# Side-chain replacements in a nanobody directed at an antitoxin

The target was the antitoxin component of a toxin-antitoxin system.

Target sequence: MYKKNRNIIQFAYDIEECINEVIEEVNGIEYVEFAADKKLIGYVERQLEKIGEAITQIQKLDKNILLQSYNEISYWENIKGMRNRLIHEYWGTSIEMVYEVSLYELEELLEYIKQVRNNVINTN

Starting nanobody, numbered sequentially along the chain: QLQLVESGGGLVQAGGSMRLSCAASGTSYFWLTGWHRQAPGKQRELVAKIGWFGTRYDDSVKGRFTISRDNTKNTVYLQMNSLKVEDTAVYYCAAIDYSAGRKLYWGQGTQVTVSS

Co-folded model of the target and the binder:
Amino acid sequence: MYKKNRNIIQFAYDIEECINEVIEEVNGIEYVEFAADKKLIGYVERQLEKIGEAITQIQKLDKNILLQSYNEISYWENIKGMRNRLIHEYWGTSIEMVYEVSLYELEELLEYIKQVRNNVINTN
Amino acid sequence: QLQLVESGGGLVQAGGSMRLSCAASGTSYFWLTGWHRQAPGKQRELVAKIGWFGTRYDDSVKGRFTISRDNTKNTVYLQMNSLKVEDTAVYYCAAIDYSAGRKLYWGQGTQVTVSS
């Protein structure tokens, strides 16, 4: 029980760190500049994969904790599935997807993950 | 510059259906994000949003409205079923123009009027 809660908190912090690093690195970068920077693209893609991995680990520890923060299962499944989209040939490595996720999806996710962490802390 | 051309609005009986379309042109670097609406005397509100983490609907339209996007036609759609008088509003499509500093852009709006 307490070890589970500590592990969820650690994964939540890992997600928050990944999100904040992506936001900082992409801040102020226009799409044309982003699309030409293969090193930055690869870095952001890796951070997005780490986020999906950590969400998977949180769900294994407590299948309902993410839904308590945002009650739409498809949202969480799509984040986990993003790893497969990044490497699947049909979707390819979509530079537009990576840029759009970084600028317009991650801030909302950050708030949901903060709620997960706070909910676990407050129920200790 | 980015241009959004909305179509499909008009007058419909309650219980009916209507499909809105919003086609984007004028730049290669944009992302159609969804639909908002504004009823008389009210603030503009989100109706439906489409993104990589999925779709989001206002609770008042869940199960009745469906958003979709066809990137090959640069078009976003809103299928509205089981329309209610409360759905009467001006409907706006939205896009982000990331060739011009990532600004949020609105269409001119299309009137949807649901009569009883």

All interfaces were modelled, and their effects on binding were predicted rather than measured.

(1) The first round changed binder lysine 49 to arginine, phenylalanine 53 to valine and arginine 102 to isoleucine. Lys49 had paired with target Glu108, Phe53 had lain among target Tyr75, Ile79, Met82 and Val101, and Arg102 had touched target Tyr99 and Leu103. Predicted binding was reduced. No reliable binding geometry emerged, although valine may have been too small for that hydrophobic patch.

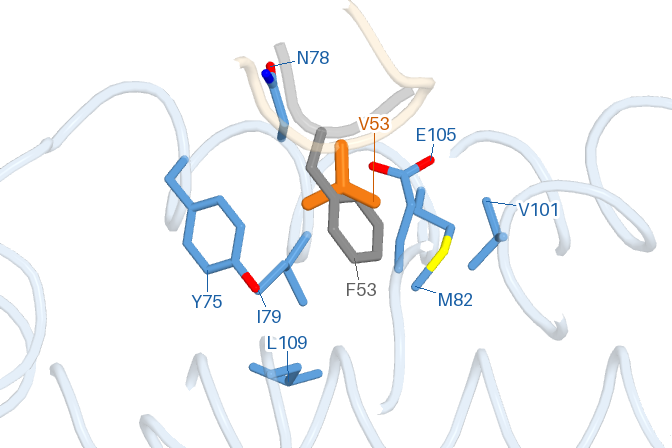
Phenylalanine 53 to valine near target Tyr75, Ile79 and Val101, with the old side chain gray, the new one orange and target residues blue. Only one of the repeated predictions is pictured each time, with dashes for its possible hydrogen bonds; the text goes by what most predictions agree on, which may be fewer bonds.

(2) Binder tryptophan 52 to leucine was combined with tyrosine 98 to arginine and arginine 102 to asparagine. Trp52 had rested on target Met97 and Val101, and both aromatic residues had hydrogen-bonded to target Glu100. The variant came out behind in the prediction. Its placement was too uncertain to show why.

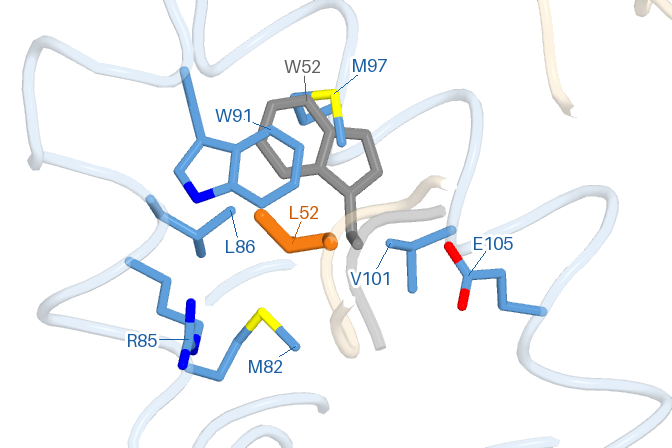
Tryptophan 52 to leucine near target Arg85, Met97 and Val101.

(3) Binder tyrosine 98 to leucine and arginine 102 to asparagine altered two neighbours of target Tyr99. Predicted binding was essentially unchanged, and the starting design remained the current lead. Leu98 still touched target Tyr99 and Glu100 but lost the hydrogen bond to Glu100, while Asn102 formed one to Tyr99, perhaps in compensation.

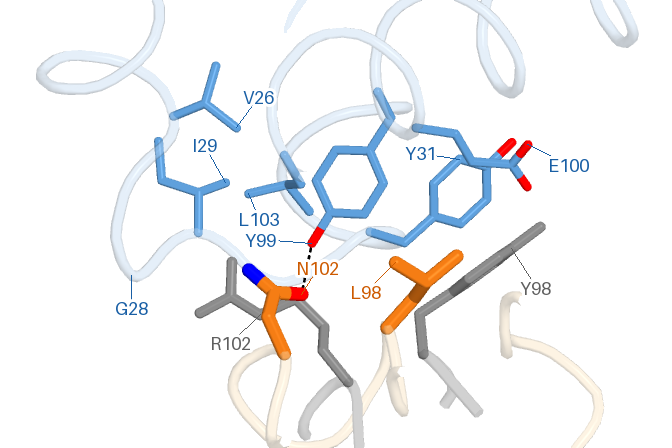
Arginine 102 to asparagine and tyrosine 98 to leucine near target Tyr31, Tyr99 and Glu100.

(4) The replacements were binder glycine 51 to asparagine and arginine 102 to lysine. Gly51 had only grazed target Glu105, while Arg102 had lain against target Tyr99 and Leu103. Predicted affinity decreased. The complex could not be modelled with confidence, so crowding at position 51 was only a possible cause.

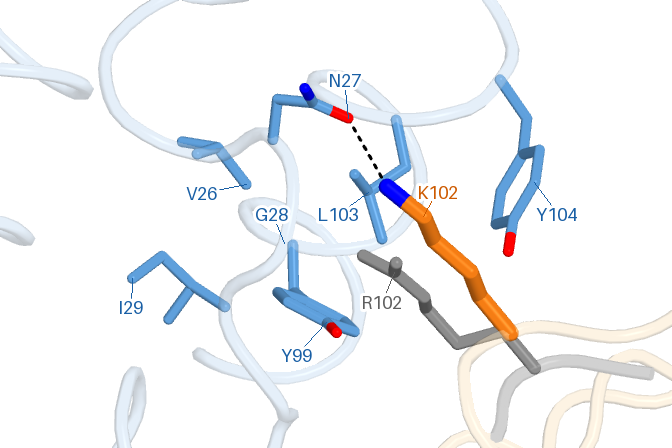
Arginine 102 to lysine near target Tyr99, Leu103 and Tyr104.

(5) Binder phenylalanine 53 to histidine and tyrosine 98 to methionine replaced the rings at the target's hydrophobic patch and its Tyr31, respectively. Predicted binding was reduced. The new contacts were uncertain, but polar histidine plausibly suited the patch less well.

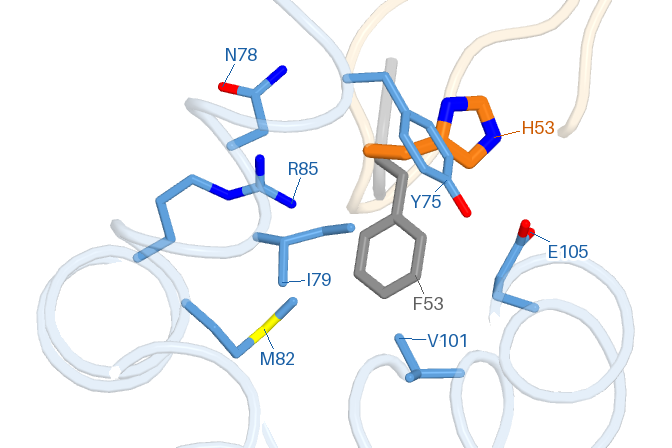
Phenylalanine 53 to histidine near target Ile79, Met82 and Val101.

(6) This round changed binder phenylalanine 30 to asparagine and arginine 56 to lysine. Phe30 had scarcely reached target Glu100, and Arg56 had formed a salt bridge with target Glu108. Predicted binding was greatly improved, and the variant became the current lead. Asn30 remained peripheral, Lys56 kept the bridge, and binder Arg102 gained a hydrogen bond to target Tyr99. These small differences did not explain so large a gain.

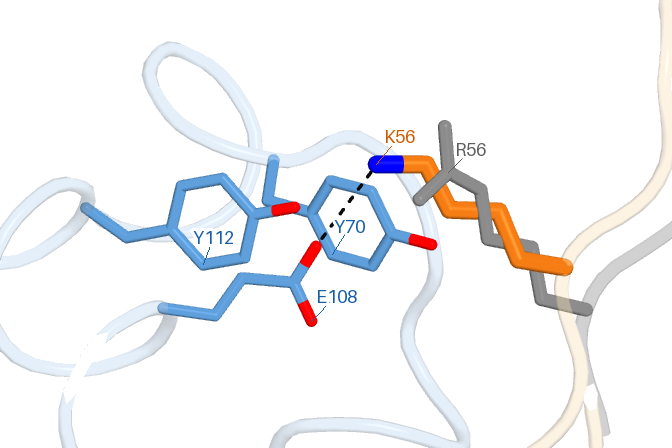
Arginine 56 to lysine near target Tyr70, Glu108 and Tyr112.

(7) Binder tryptophan 52 to alanine and tyrosine 98 to tryptophan replaced two hydrogen-bond partners of target Glu100. Predicted affinity stayed about level, and the current lead was kept. Ala52 made backbone hydrogen bonds with target Arg85 and Glu105, while Trp98 spread across target Tyr31, Glu96, Tyr99 and Glu100. The larger ring at 98 may have offset the one lost at 52.

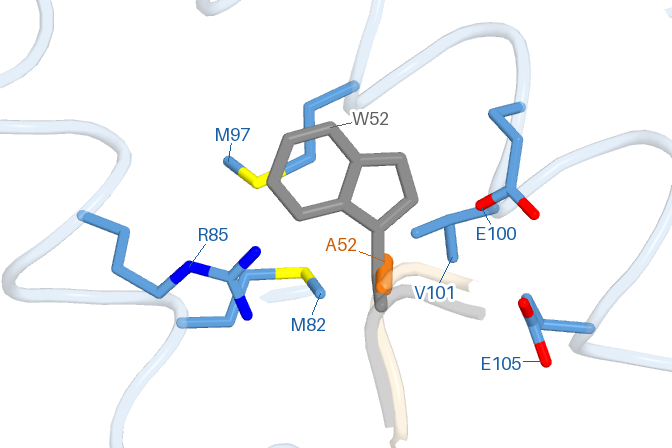
Tryptophan 52 to alanine near target Arg85, Met97 and Glu100.

(8) Binder tyrosine 29 to asparagine accompanied phenylalanine 53 to leucine. The old rings had touched the target's Tyr31 and its hydrophobic patch, respectively. The variant came out ahead in the prediction and became the current lead. The binder shifted, with Asn29 hydrogen-bonding to target Glu96 and Leu53 occupying the patch while adding a backbone hydrogen bond to target Glu105. The patch apparently did not require an aromatic ring, though either replacement could have supplied the gain.

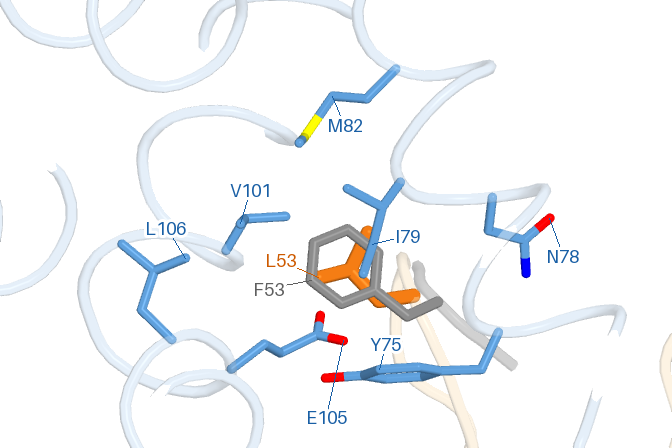
Phenylalanine 53 to leucine near target Tyr75, Asn78 and Ile79.

(9) The round changed binder tryptophan 52 to glutamine and tyrosine 98 to isoleucine. Trp52 had contacted target Arg85, Met97, Glu100 and Val101, and Tyr98 had met target Tyr31, Glu96 and Glu100. Predicted affinity decreased. In a shifted complex, Gln52 hydrogen-bonded to target Arg85, but Ile98 retained only target Tyr31, and binder Arg102 lost a salt bridge to target Glu100. Weaker polar contact with that glutamate may have contributed.

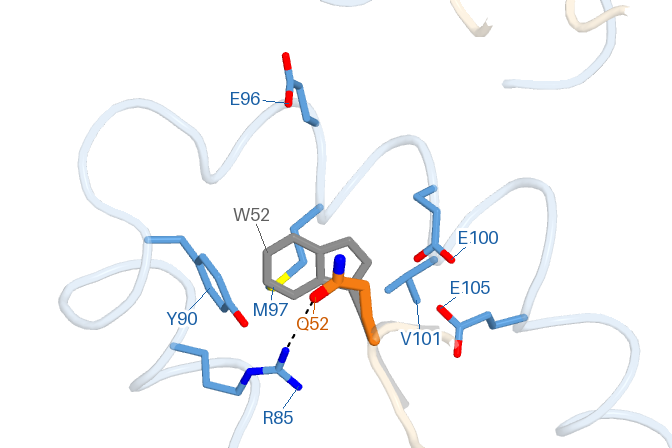
Tryptophan 52 to glutamine near target Arg85, Met97 and Val101.

(10) Binder asparagine 29 to arginine, leucine 53 to asparagine and isoleucine 96 to tyrosine were tested together. The old residues had respectively met the target's Glu96, its hydrophobic patch and, marginally, its Glu100. Predicted binding was greatly reduced. No dependable arrangement was found, but placing an amide in the patch was a likely cost.

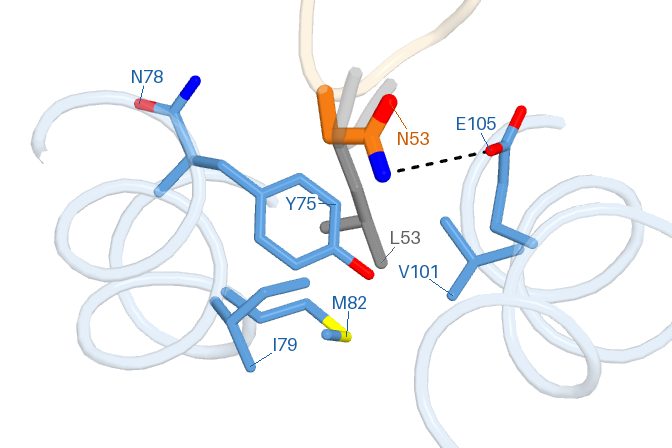
Leucine 53 to asparagine near target Ile79, Met82 and Val101.

(11) The replacements were binder glycine 51 to leucine, leucine 53 to tryptophan and tyrosine 98 to phenylalanine. The first two sites had adjoined target Glu105, and Tyr98 had hydrogen-bonded to target Glu100. The variant fell behind in the prediction. Trp53 reached further, to target Leu48, Leu106 and Leu109, but the binder moved and lost hydrogen bonds to target Glu96 and Glu100. The added bulk may have displaced these neighbouring interactions.

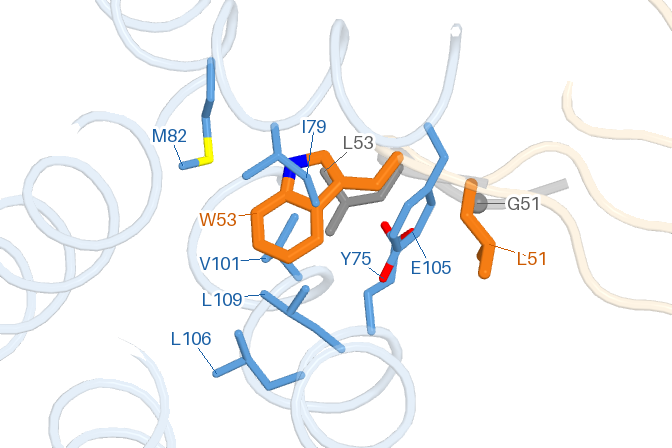
Leucine 53 to tryptophan and glycine 51 to leucine near target Glu105, Leu106 and Leu109.

(12) Binder tryptophan 52 to threonine and leucine 53 to phenylalanine altered adjacent residues that had both touched target Val101. Predicted binding was reduced. Thr52 hydrogen-bonded to target Glu100 and Phe53 filled the patch, but the binder shifted. Its Asn29 and Tyr98 lost their hydrogen bonds to target Glu96 and Glu100, which possibly outweighed the new contacts.

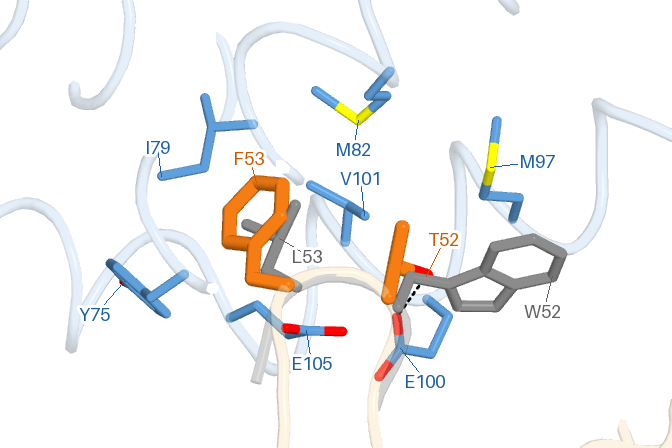
Leucine 53 to phenylalanine and tryptophan 52 to threonine near target Met82, Met97 and Val101.

(13) Binder tryptophan 52 to tyrosine was paired with tyrosine 98 to threonine, at two sites that had lain against target Glu100. Predicted affinity decreased sharply. Tyr52 kept most of the tryptophan's contacts, whereas Thr98 touched only target Tyr104 in a repositioned complex. Binder Asn29 also lost its hydrogen bond, suggesting a loosened hold around target Tyr31 and Glu96.

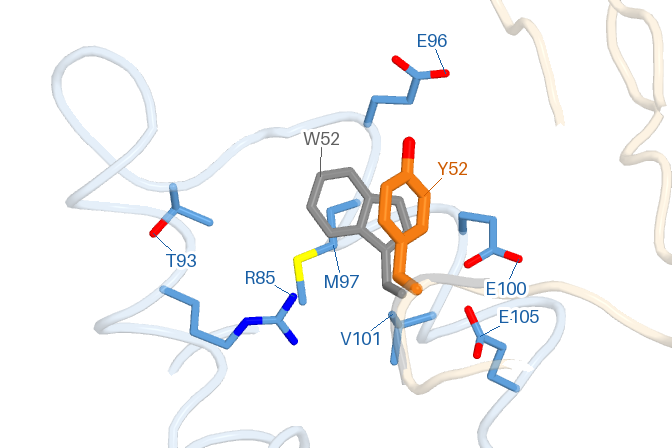
Tryptophan 52 to tyrosine near target Met97, Glu100 and Val101.

(14) This round changed binder asparagine 29 to aspartate and glycine 101 to leucine. Asn29 had hydrogen-bonded to target Glu96, and Gly101 had brushed target Tyr31 and Val32. The variant came out far behind in the prediction. The binder moved, leaving Asp29 near target Glu30 and Leu101 without a consistent partner. Repulsion between the carboxylates was a plausible cause, although losing glycine could also have strained the loop.

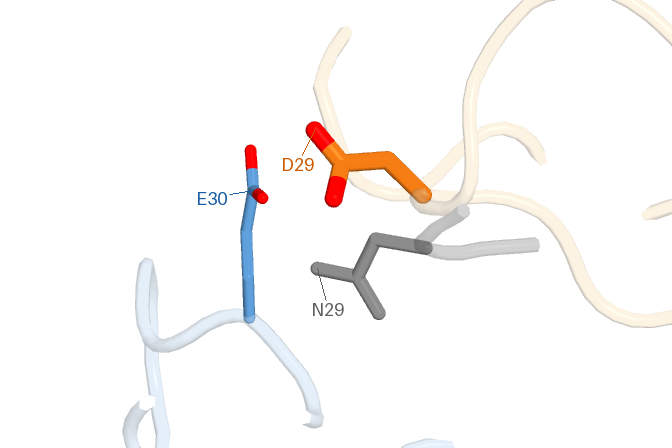
Asparagine 29 to aspartate near target Glu30, with the old binder superimposed on the new pose.

(15) Binder tryptophan 52 to histidine, leucine 53 to asparagine and tyrosine 98 to methionine replaced residues that had touched target Met97, Ile79 and Tyr31, respectively. Predicted binding was much reduced. The contacts could not be resolved, but a polar residue at 53 again seemed a likely liability.

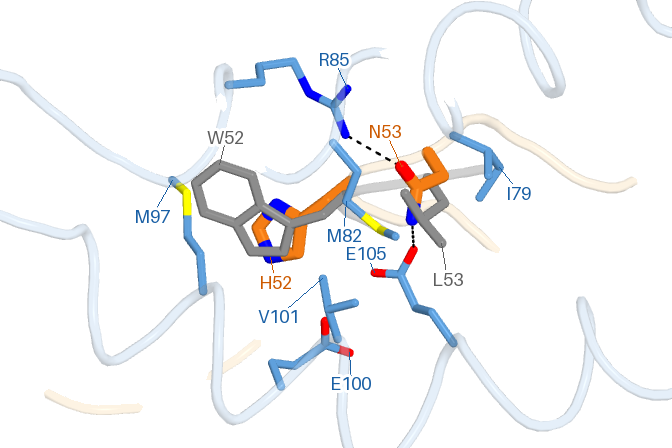
Leucine 53 to asparagine and tryptophan 52 to histidine near target Ile79, Met97 and Val101.

(16) The replacements were binder leucine 53 to isoleucine, glycine 54 to alanine and arginine 102 to asparagine. Leu53 had occupied the patch, Gly54 had skimmed target Tyr75 and Glu105, and Arg102 had paired with target Glu100. Predicted affinity increased, making this the current lead. Ile53 added contact with target Met82, Ala54 rested on target Tyr75 with a backbone hydrogen bond to Glu105, and Asn102 hydrogen-bonded to target Tyr99 and Tyr104. Together these probably outweighed the polar contacts lost at target Glu96 and Glu100.

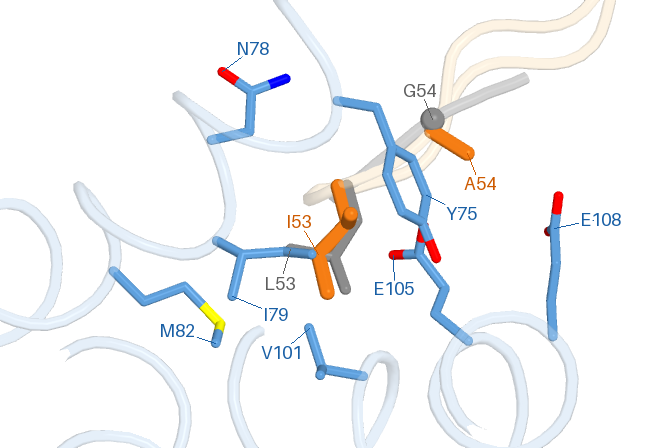
Leucine 53 to isoleucine and glycine 54 to alanine near target Tyr75, Met82 and Glu105.

(17) Binder alanine 54 to phenylalanine was combined with tyrosine 98 to valine. Ala54 had touched target Tyr75, and Tyr98 had lain against target Tyr31 and Tyr99. Predicted binding was reduced. Both new residues kept those partners, but binder Asn29, Trp31 and Asn102 lost their respective interactions with target Tyr31, Tyr104 and Tyr99, so the cost may have been indirect.

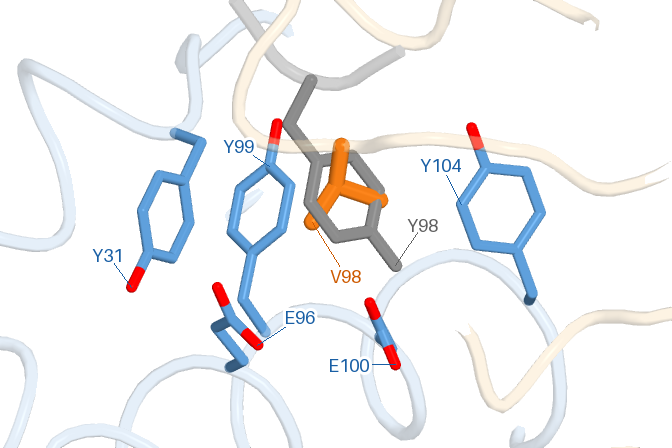
Tyrosine 98 to valine near target Tyr31, Tyr99 and Glu100.

(18) The round changed binder glycine 51 to arginine and tyrosine 98 to asparagine. Gly51 had made glancing contact with target Glu100 and Glu105, while Tyr98 had met target Tyr31 and Tyr99. The variant came out behind in the prediction. Arg51 lay against target Glu105 without a salt bridge, and Asn98 hydrogen-bonded to target Glu100. Losses elsewhere may have mattered more, as binder Trp52 parted from target Thr93 and binder Asn102 lost its bond to target Tyr104.

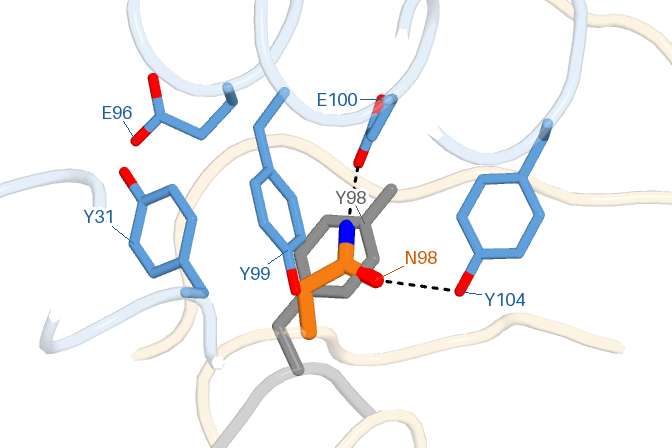
Tyrosine 98 to asparagine near target Tyr31, Tyr99 and Glu100.

The best design was that of round 16, which also carried the replacements from rounds 6 and 8. It came out far ahead of the start in the prediction, with a confidently modelled interface.

Final sequence: QLQLVESGGGLVQAGGSMRLSCAASGTSNNWLTGWHRQAPGKQRELVAKIGWIATKYDDSVKGRFTISRDNTKNTVYLQMNSLKVEDTAVYYCAAIDYSAGNKLYWGQGTQVTVSS

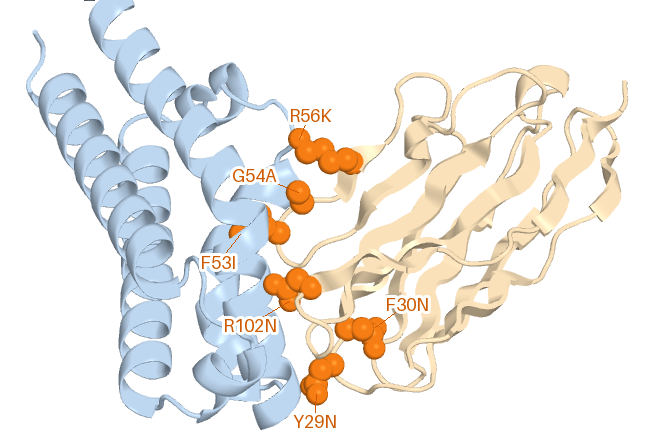
The final complex, with the target pale blue, the binder pale orange and side chains that differ from the start as orange spheres.

The predictions favored an interface centred on the binder's CDR2 loop, although no replacement was tested alone. They preferred a medium-sized hydrophobic residue, isoleucine or leucine, at 53 against target Tyr75, Ile79 and Val101, with backbone hydrogen bonds to target Asn78 and Glu105. Around it they favored tryptophan at 52 over target Met97, a small residue at 54 and lysine at 56 opposite target Glu108. Alanine at 52 was tolerated alongside tryptophan at 98.

Further support came from binder Trp31 and Ile96 on target Tyr104, a large side chain such as tyrosine at 98 against target Tyr31 and Tyr99, and neutral asparagines at 29 and 102. The predictions disfavored designs with a polar residue, valine or tryptophan at 53, any tested substitute for glycine at 51, a bulky ring at 54, a short side chain at 98, or a negative charge at 29 near target Glu30.